# A nanobody at the strands and tail of an N-acetyltransferase

The target is an N-acetyltransferase from a Trueperaceae bacterium, or possibly one domain of it.

Target sequence: MSRASSSSEPEVKHNPAQQRFEIVLEEGTAVLVYMKVGDTLIFHHTEVPEALEGKGLASLLAKTGLDFVRENHITAGALCPFVKGYVEKHPEYQDLIKLRH

Starting nanobody: QVQLQESGGGLVQAGGSLRLSCKASGIIFSLYPMTWYRQAPGKERELVALITTGGSSGTVDSVKGRFTISRDNVQNTVYLEMNNLKPEDTAVYYCNAYLQETNADYWGQGTQVTVSS

Structure prediction before any mutation:
Amino acid sequence: MSRASSSSEPEVKHNPAQQRFEIVLEEGTAVLVYMKVGDTLIFHHTEVPEALEGKGLASLLAKTGLDFVRENHITAGALCPFVKGYVEKHPEYQDLIKLRH
Amino acid sequence: QVQLQESGGGLVQAGGSLRLSCKASGIIFSLYPMTWYRQAPGKERELVALITTGGSSGTVDSVKGRFTISRDNVQNTVYLEMNNLKPEDTAVYYCNAYLQETNADYWGQGTQVTVSS
Repeated sequence: MSRASSSSEPEVKHNPAQQRFEIVLEEGTAVLVYMKVGDTLIFHHTEVPEALEGKGLASLLAKTGLDFVRENHITAGALCPFVKGYVEKHPEYQDLIKLRH
Repeated sequence: QVQLQESGGGLVQAGGSLRLSCKASGIIFSLYPMTWYRQAPGKERELVALITTGGSSGTVDSVKGRFTISRDNVQNTVYLEMNNLKPEDTAVYYCNAYLQETNADYWGQGTQVTVSS
């Protein structure tokens, strides 16, 4: 019942207690992990279980995390390779990046 | 030339404490955020903590409440105070500065922390 006709795009949940955005599926959990420093979310680790690779989940996590930063009028850091690459391909998020490596 | 030198590592029993230092030279230290990373055998280097020029700081979740990063801009030194150490904290610890002017990361040589059970 819960995943019937609208399961084409998985739900991203924000878990602020564990400083991460996550997609929880039967096959595993994909995560984008951040560290909060003042008013900046430093995205430092992206992990997608191998069973879930190739489905665009890391991109969905990055988009959701960066949209959250914009909606909350804060800034982001892109320390993990995936988010760094995502921002390079999606320049609309570059104005949000305060800390970069 | 930019130089970062870590010190303060060693062998400590679980539950113990250590304070790491990283002394910087060749830069105007107060202008740059400072970062600690660590690398355990067989693992990738991972972020531990960051402190901004203004003194705002944060740690990754696995060390939250146990590790504290601070800086002394007079001594050009960043510190990592590590409390309630666990065997899984065993790693080489590196300090890092990213300089926008050179678009490059600068790393120290690292200091070994070994936590025995």

The site on the target combines strand residues, including Met35, Val37 and His44, with Leu79 in a loop and the C-terminal tail, Lys98 through His101. Numbering is sequential along each chain, not by an antibody scheme.

Initially, the binder's framework Leu47 rests against target Met35, His44 and Leu79. Of its binding loops, CDR2 meets the strands and CDR3 the tail. All structures and effects on binding described here are computed, not measured. Each variant mutates the working design, the best nanobody so far, and is compared with it.

## CDR2 and the strand surface

The first variant changes Leu50 to Ser and Ser57 to His. The leucine packs against target Val37, while the serine grazes Lys36 and Val37. The result is a predicted loss. The binder sits differently, with its His57 hydrogen-bonded to target His101 through a backbone group and its Ser50 making only faint contacts. A small polar residue probably cannot replace leucine on this nonpolar patch.

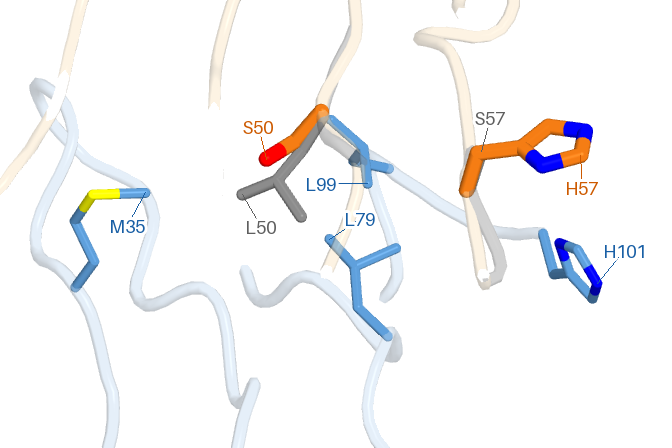
Leu50 to Ser and Ser57 to His near target Met35, Leu79, Leu99 and His101, with the old binder laid onto the new pose (old side chains gray, new orange, target blue). The close-ups each come from a single predicted structure, whose polar contacts are dashed; the text counts only contacts that most of the models share.

Ser57 to Trp is next paired with Thr59 to Val. The serine lightly touches target Lys36 and Val37, and the threonine Gln19 and Met35. A predicted gain makes this the working design. Both new residues keep those light contacts, while binder Tyr37 acquires a hydrogen bond to target His101. The benefit may be indirect, since local contacts do not explain it.

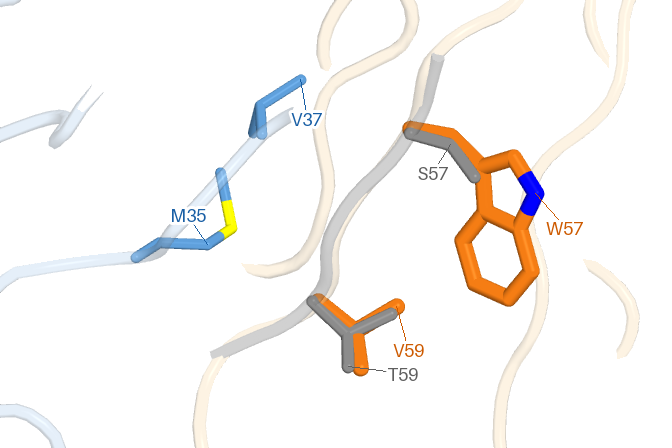
Ser57 to Trp and Thr59 to Val beside target Met35 and Val37.

Val59 to Lys alters a residue skimming target Gln19 and Met35, while Tyr98 to Ser removes a CDR3 ring lying against target Arg100 and His101. Together they bring a predicted loss. Ser98 retains only His101, and binder Asp105 loses its hold on that histidine, although binder Gln100 now reaches Arg100. The ring may help organize the contacts around the tail.

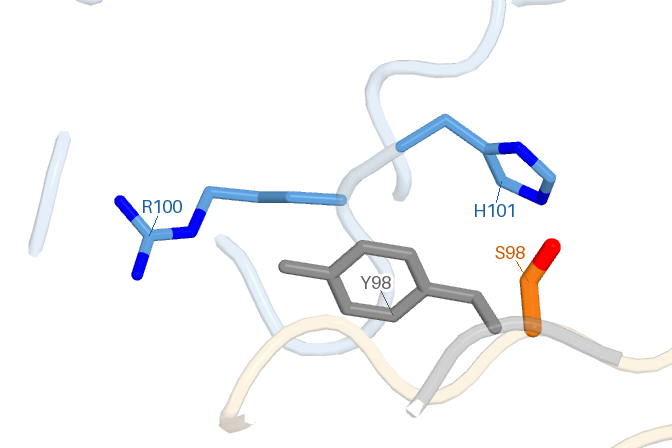
Tyr98 to Ser beside target Arg100 and His101.

Leu50, now packed against target Val37 and Leu99, becomes Trp, and Trp57, at the edge of target Lys36 and Val37, becomes Val. The predicted loss is large. No reliable arrangement of the complex emerges, so crowding by the bulky Trp50 is only a possible explanation.

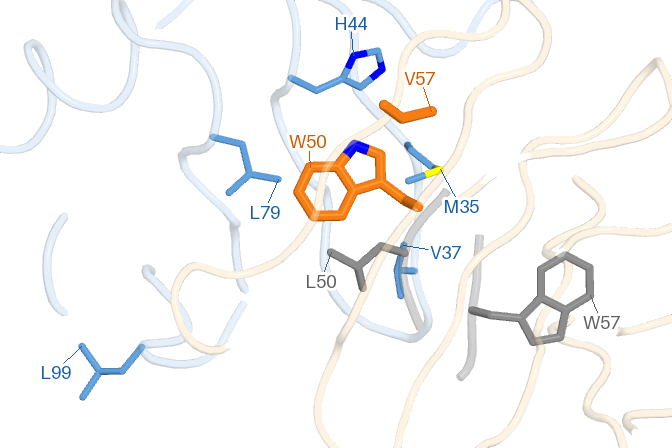
Leu50 to Trp and Trp57 to Val with target Met35, Val37, His44, Leu79 and Leu99.

Another variant combines Leu50 to Phe, at the same contact with target Val37 and Leu99, and Ser56 to Ala, where serine brushes target Val37 and Gly38. A loss is predicted. Phe50 adds target Met35, Ile42 and Leu79 to its partners, but the binder docks differently. Touching more residues need not mean a better overall fit.

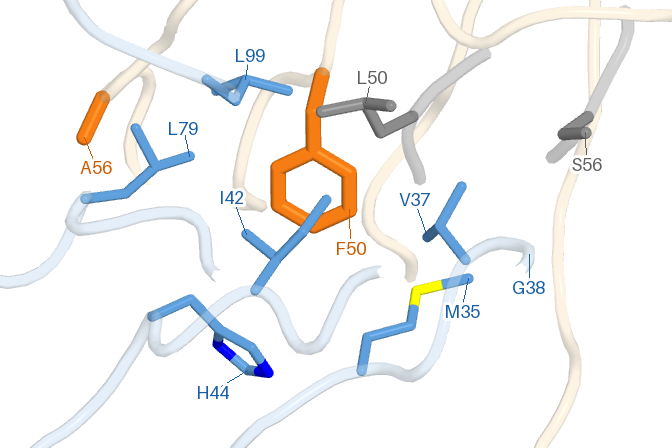
Leu50 to Phe and Ser56 to Ala among target residues including Met35, Val37, Ile42 and Leu79.

Thr52 to Met and Gly58 to Ile enlarge two residues in light contact, the first with target Val37 and Leu99, the second with Met35 through Val37. The pair gives a predicted loss. In a different pose, Met52 meets target His44 and Leu79, while Ile58 lies against the Leu79 loop and the tail. The original pose may lack room for the added bulk.

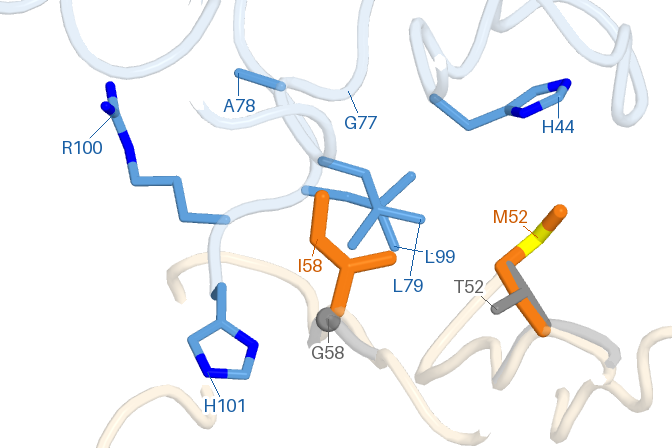
Gly58 to Ile and Thr52 to Met near target His44, Leu79 and Leu99, with the old binder laid onto the new pose.

Leu50 to Ile moves a branch in the side chain touching target Val37 and Leu99, while Val59 to Ala trims one bordering Gln19 and Met35. This yields a predicted loss. Ile50 leans on target Met35 instead, and binder Asp105 stops packing against His101. Shape seems to matter here as well as hydrophobicity.

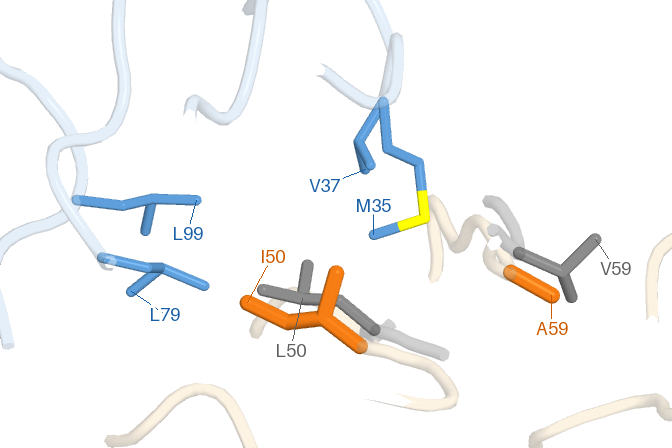
Leu50 to Ile and Val59 to Ala with target Met35, Val37, Leu79 and Leu99.

## The loops around the tail

Ser56, which grazes target Val37 and Gly38, becomes Lys, and Asn103, a CDR3 residue with no steady partner, becomes Tyr. The variant shows a predicted gain and is carried forward. The pose shifts, placing Lys56 against target His101, while Tyr103 just reaches Glu88. New packing forms on target Ile42, Lys84 and Ile97, though some contacts disappear, including the binder's Tyr37 hydrogen bond. Lysine might suit the negative charge at the chain's end, but its contribution is not isolated.

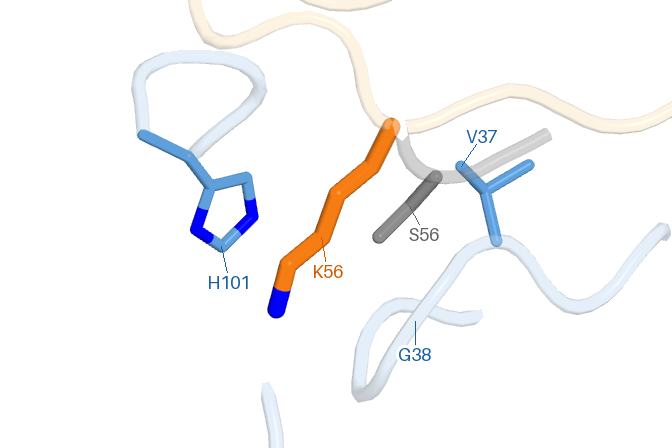
Ser56 to Lys with target Val37, Gly38 and His101.

Pro33 to Ile changes a CDR1 residue resting on target Leu99, and Tyr103 to Asn withdraws the ring near target Glu88. With a predicted gain, this becomes the working design. Ile33 keeps the Leu99 contact, and Asn103 has no steady partner. As the pose shifts, the recent contacts with target Ile42, Lys84 and Ile97 vanish. Binder Val60 regains target His44, while binder Tyr98 packs against His101 and hydrogen-bonds to the Arg100 backbone. Better seating of the tail is a plausible cause.

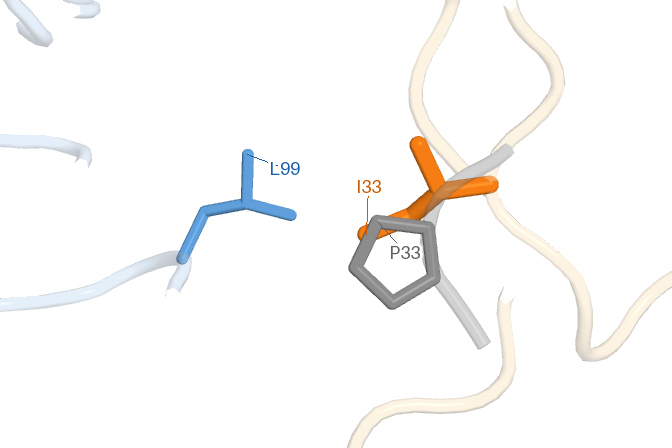
Pro33 to Ile beside target Leu99.

Val59 to Met, on the fringe of target Gln19 and Met35, accompanies Tyr98 to Gln, which replaces the ring holding Arg100 and His101. A large predicted loss follows. Gln98 merely brushes target Leu79, and binder Gln100 loses its packing on Leu99 and its hydrogen bond to the Lys98 backbone. Neighboring contacts appear to depend on the tyrosine.

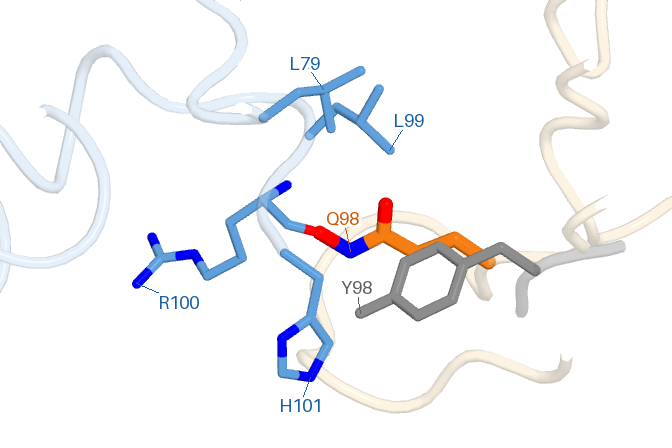
Tyr98 to Gln with target Leu79, Leu99, Arg100 and His101.

## CDR2 and CDR3 across the site

Gly58 to Met adds a side chain beside target Met35 through Val37, while Asp105 to Gln neutralizes a residue that packs against and hydrogen-bonds to target His101. The outcome is a large predicted loss. The binder reorients, with Met58 against the target's Leu79 loop and tail and Gln105 making no lasting contact. Either the added bulk or the missing hydrogen bond could be responsible.

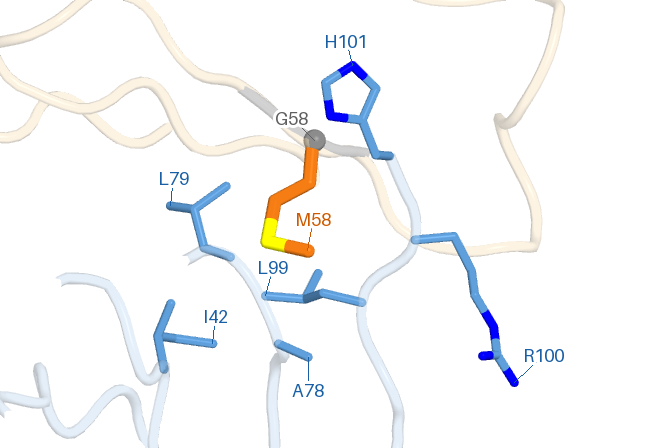
Gly58 to Met near target Ala78, Leu79, Leu99 and Arg100, with the old binder laid onto the new pose.

Leu50 to Tyr and Tyr98 to Gln alter the contacts with target Val37 and with Arg100 and His101, respectively. Here the predicted loss is large. The binder cannot be placed with confidence, perhaps because its footholds on strand and tail are disturbed together.

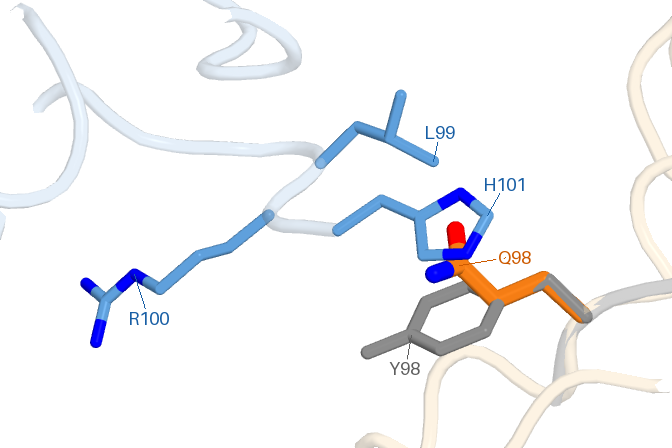
Tyr98 to Gln near target Leu99, Arg100 and His101, with the variant laid onto the earlier design's pose.

The same strand and tail contacts are changed by Leu50 to Gly and Tyr98 to His. This pair also produces a large predicted loss. In a shifted pose, Gly50 scarcely reaches the strands, His98 moves to target Leu99, and binder Gln100 loses its backbone hydrogen bonds to the tail. A smaller aromatic ring apparently cannot stand in for tyrosine, though the missing leucine confounds that reading.

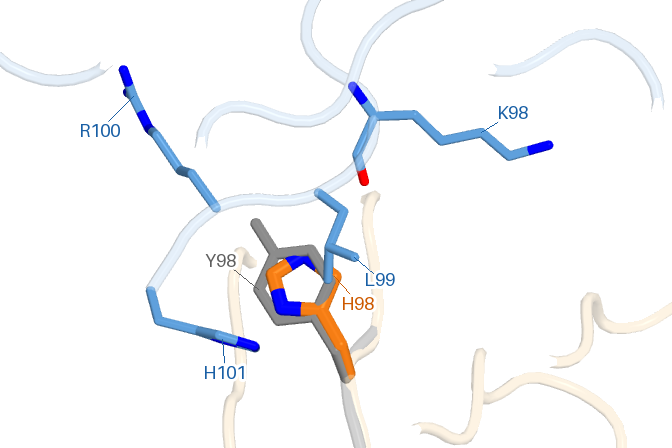
Tyr98 to His beside target Lys98 through His101, with the old binder laid onto the new pose.

Ile33 to Ala shortens the side chain on target Leu99, and Gly58 to Leu adds one where glycine skirts Met35 through Val37. A large loss is predicted. The binder adopts another pose, with Ala33 on target Met35 and Leu58 against Ile42, the Leu79 loop and the tail. This again suggests that bulk at position 58 forces a rearrangement.

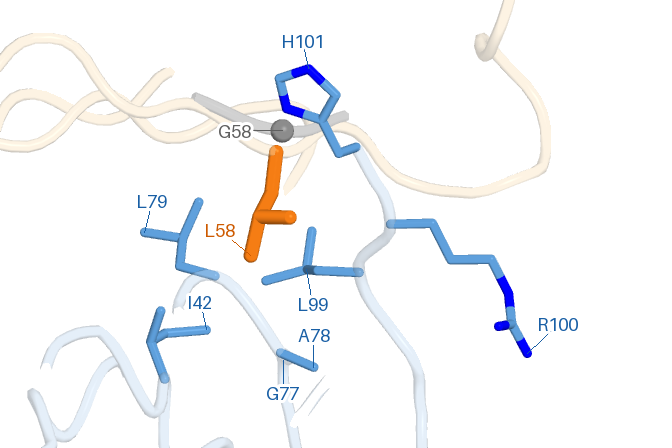
Gly58 to Leu near target Ile42, Leu79 and Leu99 through His101, with the old binder laid onto the new pose.

Leu50 to Phe is then combined with Gly58 to Leu, enlarging both the residue packed on target Val37 and the glycine grazing that strand. The variant incurs a large predicted loss. Its placement is too uncertain for contacts to be read, but crowding at the strand would fit the earlier results.

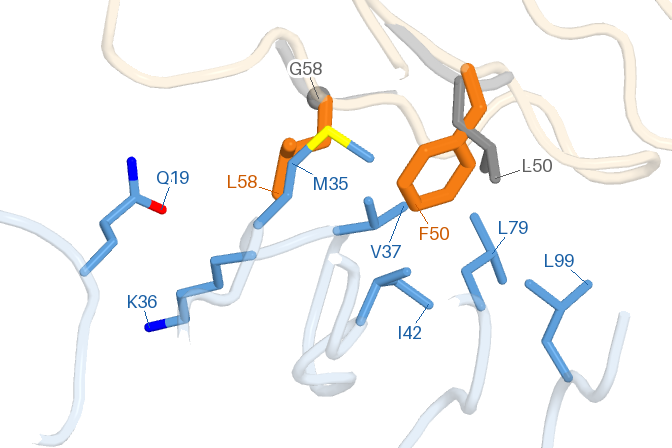
Leu50 to Phe and Gly58 to Leu near target Met35, Lys36 and Val37, with the variant laid onto the earlier design's pose.

## The backbone of the tail

Ile33 to Val and Gln100 to Glu modify two residues that contact target Leu99. The glutamine also hydrogen-bonds to the backbone of target Lys98 and Arg100. The change amounts to a predicted loss. Both new residues still touch Leu99, but the hydrogen bonds are gone, plausibly because glutamate lacks the amide's hydrogen-bond donor.

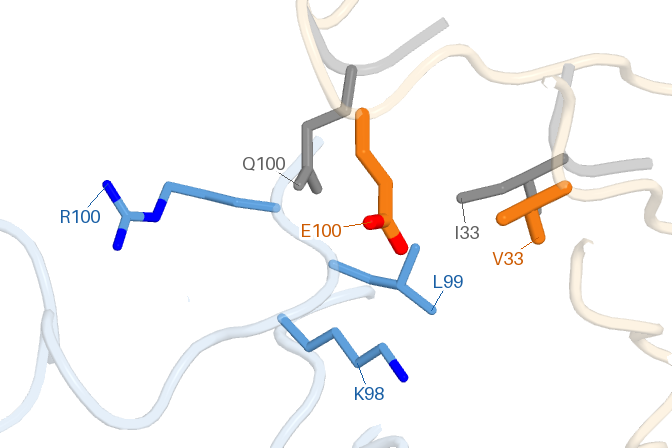
Gln100 to Glu and Ile33 to Val with target Lys98, Leu99 and Arg100.

Trp57 to Met replaces the ring skimming target Lys36 and Val37, and Gln100 to Trp replaces the amide bonded to the tail's backbone. This ends in a large predicted loss. Trp100 only brushes target Ile97 and Leu99. Binder Leu47 also leaves target Leu79, and binder Asp105 loses its hydrogen bond to His101. An indole probably cannot reproduce the amide's bonding geometry.

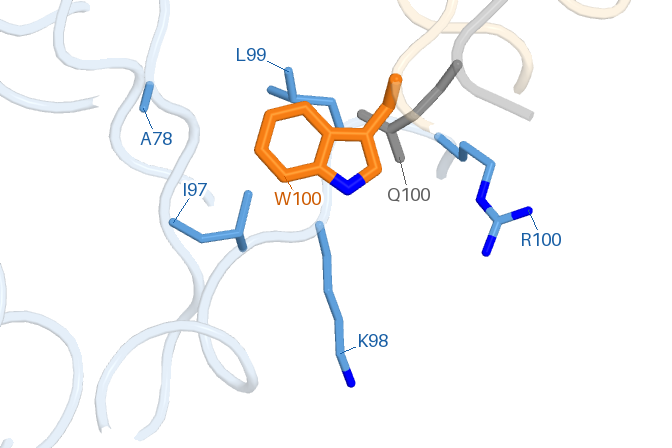
Gln100 to Trp with target Ala78 and Ile97 through Arg100.

## The interface as a whole

The best design carries Pro33 to Ile, Ser56 to Lys, Ser57 to Trp and Thr59 to Val. It shows a large predicted gain over the start, with a confidently modelled interface.

Final nanobody: QVQLQESGGGLVQAGGSLRLSCKASGIIFSLYIMTWYRQAPGKERELVALITTGGKWGVVDSVKGRFTISRDNVQNTVYLEMNNLKPEDTAVYYCNAYLQETNADYWGQGTQVTVSS

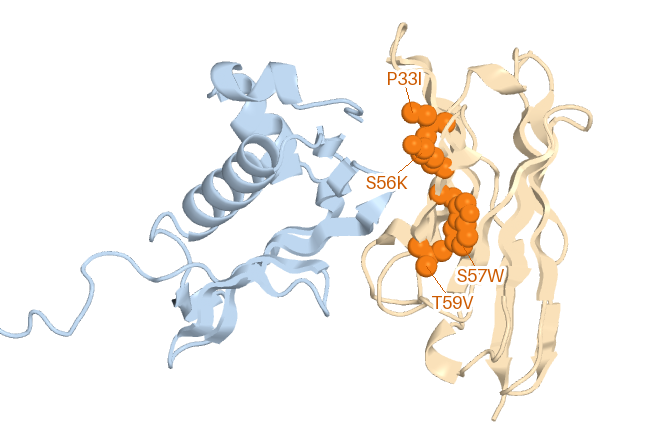
The final complex, with the target pale blue, the binder pale orange and side chains that differ from the start as orange spheres.

The predictions favor a binder that combines nonpolar packing with hydrogen bonds along the target's tail. Aliphatic side chains supply much of the packing: Leu47 on target Met35, His44 and Leu79, Leu50 on Val37, Val60 on His44, and Ile33 on Leu99. CDR3 holds the tail through the aromatic Tyr98 and the amide of Gln100, both bonded to its backbone, and through the carboxylate of Asp105 at target His101. The binder's Lys56, Trp57 and Val59 accompany predicted gains without being principal final contacts.

Because the mutations come in pairs, preferences at single positions remain inferences. Within that limit, the predictions argue against shrinking, rebranching or enlarging Leu50, and against placing a bulky residue at Gly58. They favor keeping Tyr98, Gln100 and Asp105, and preserving their hold on the tail over adding contacts that reorient the binder.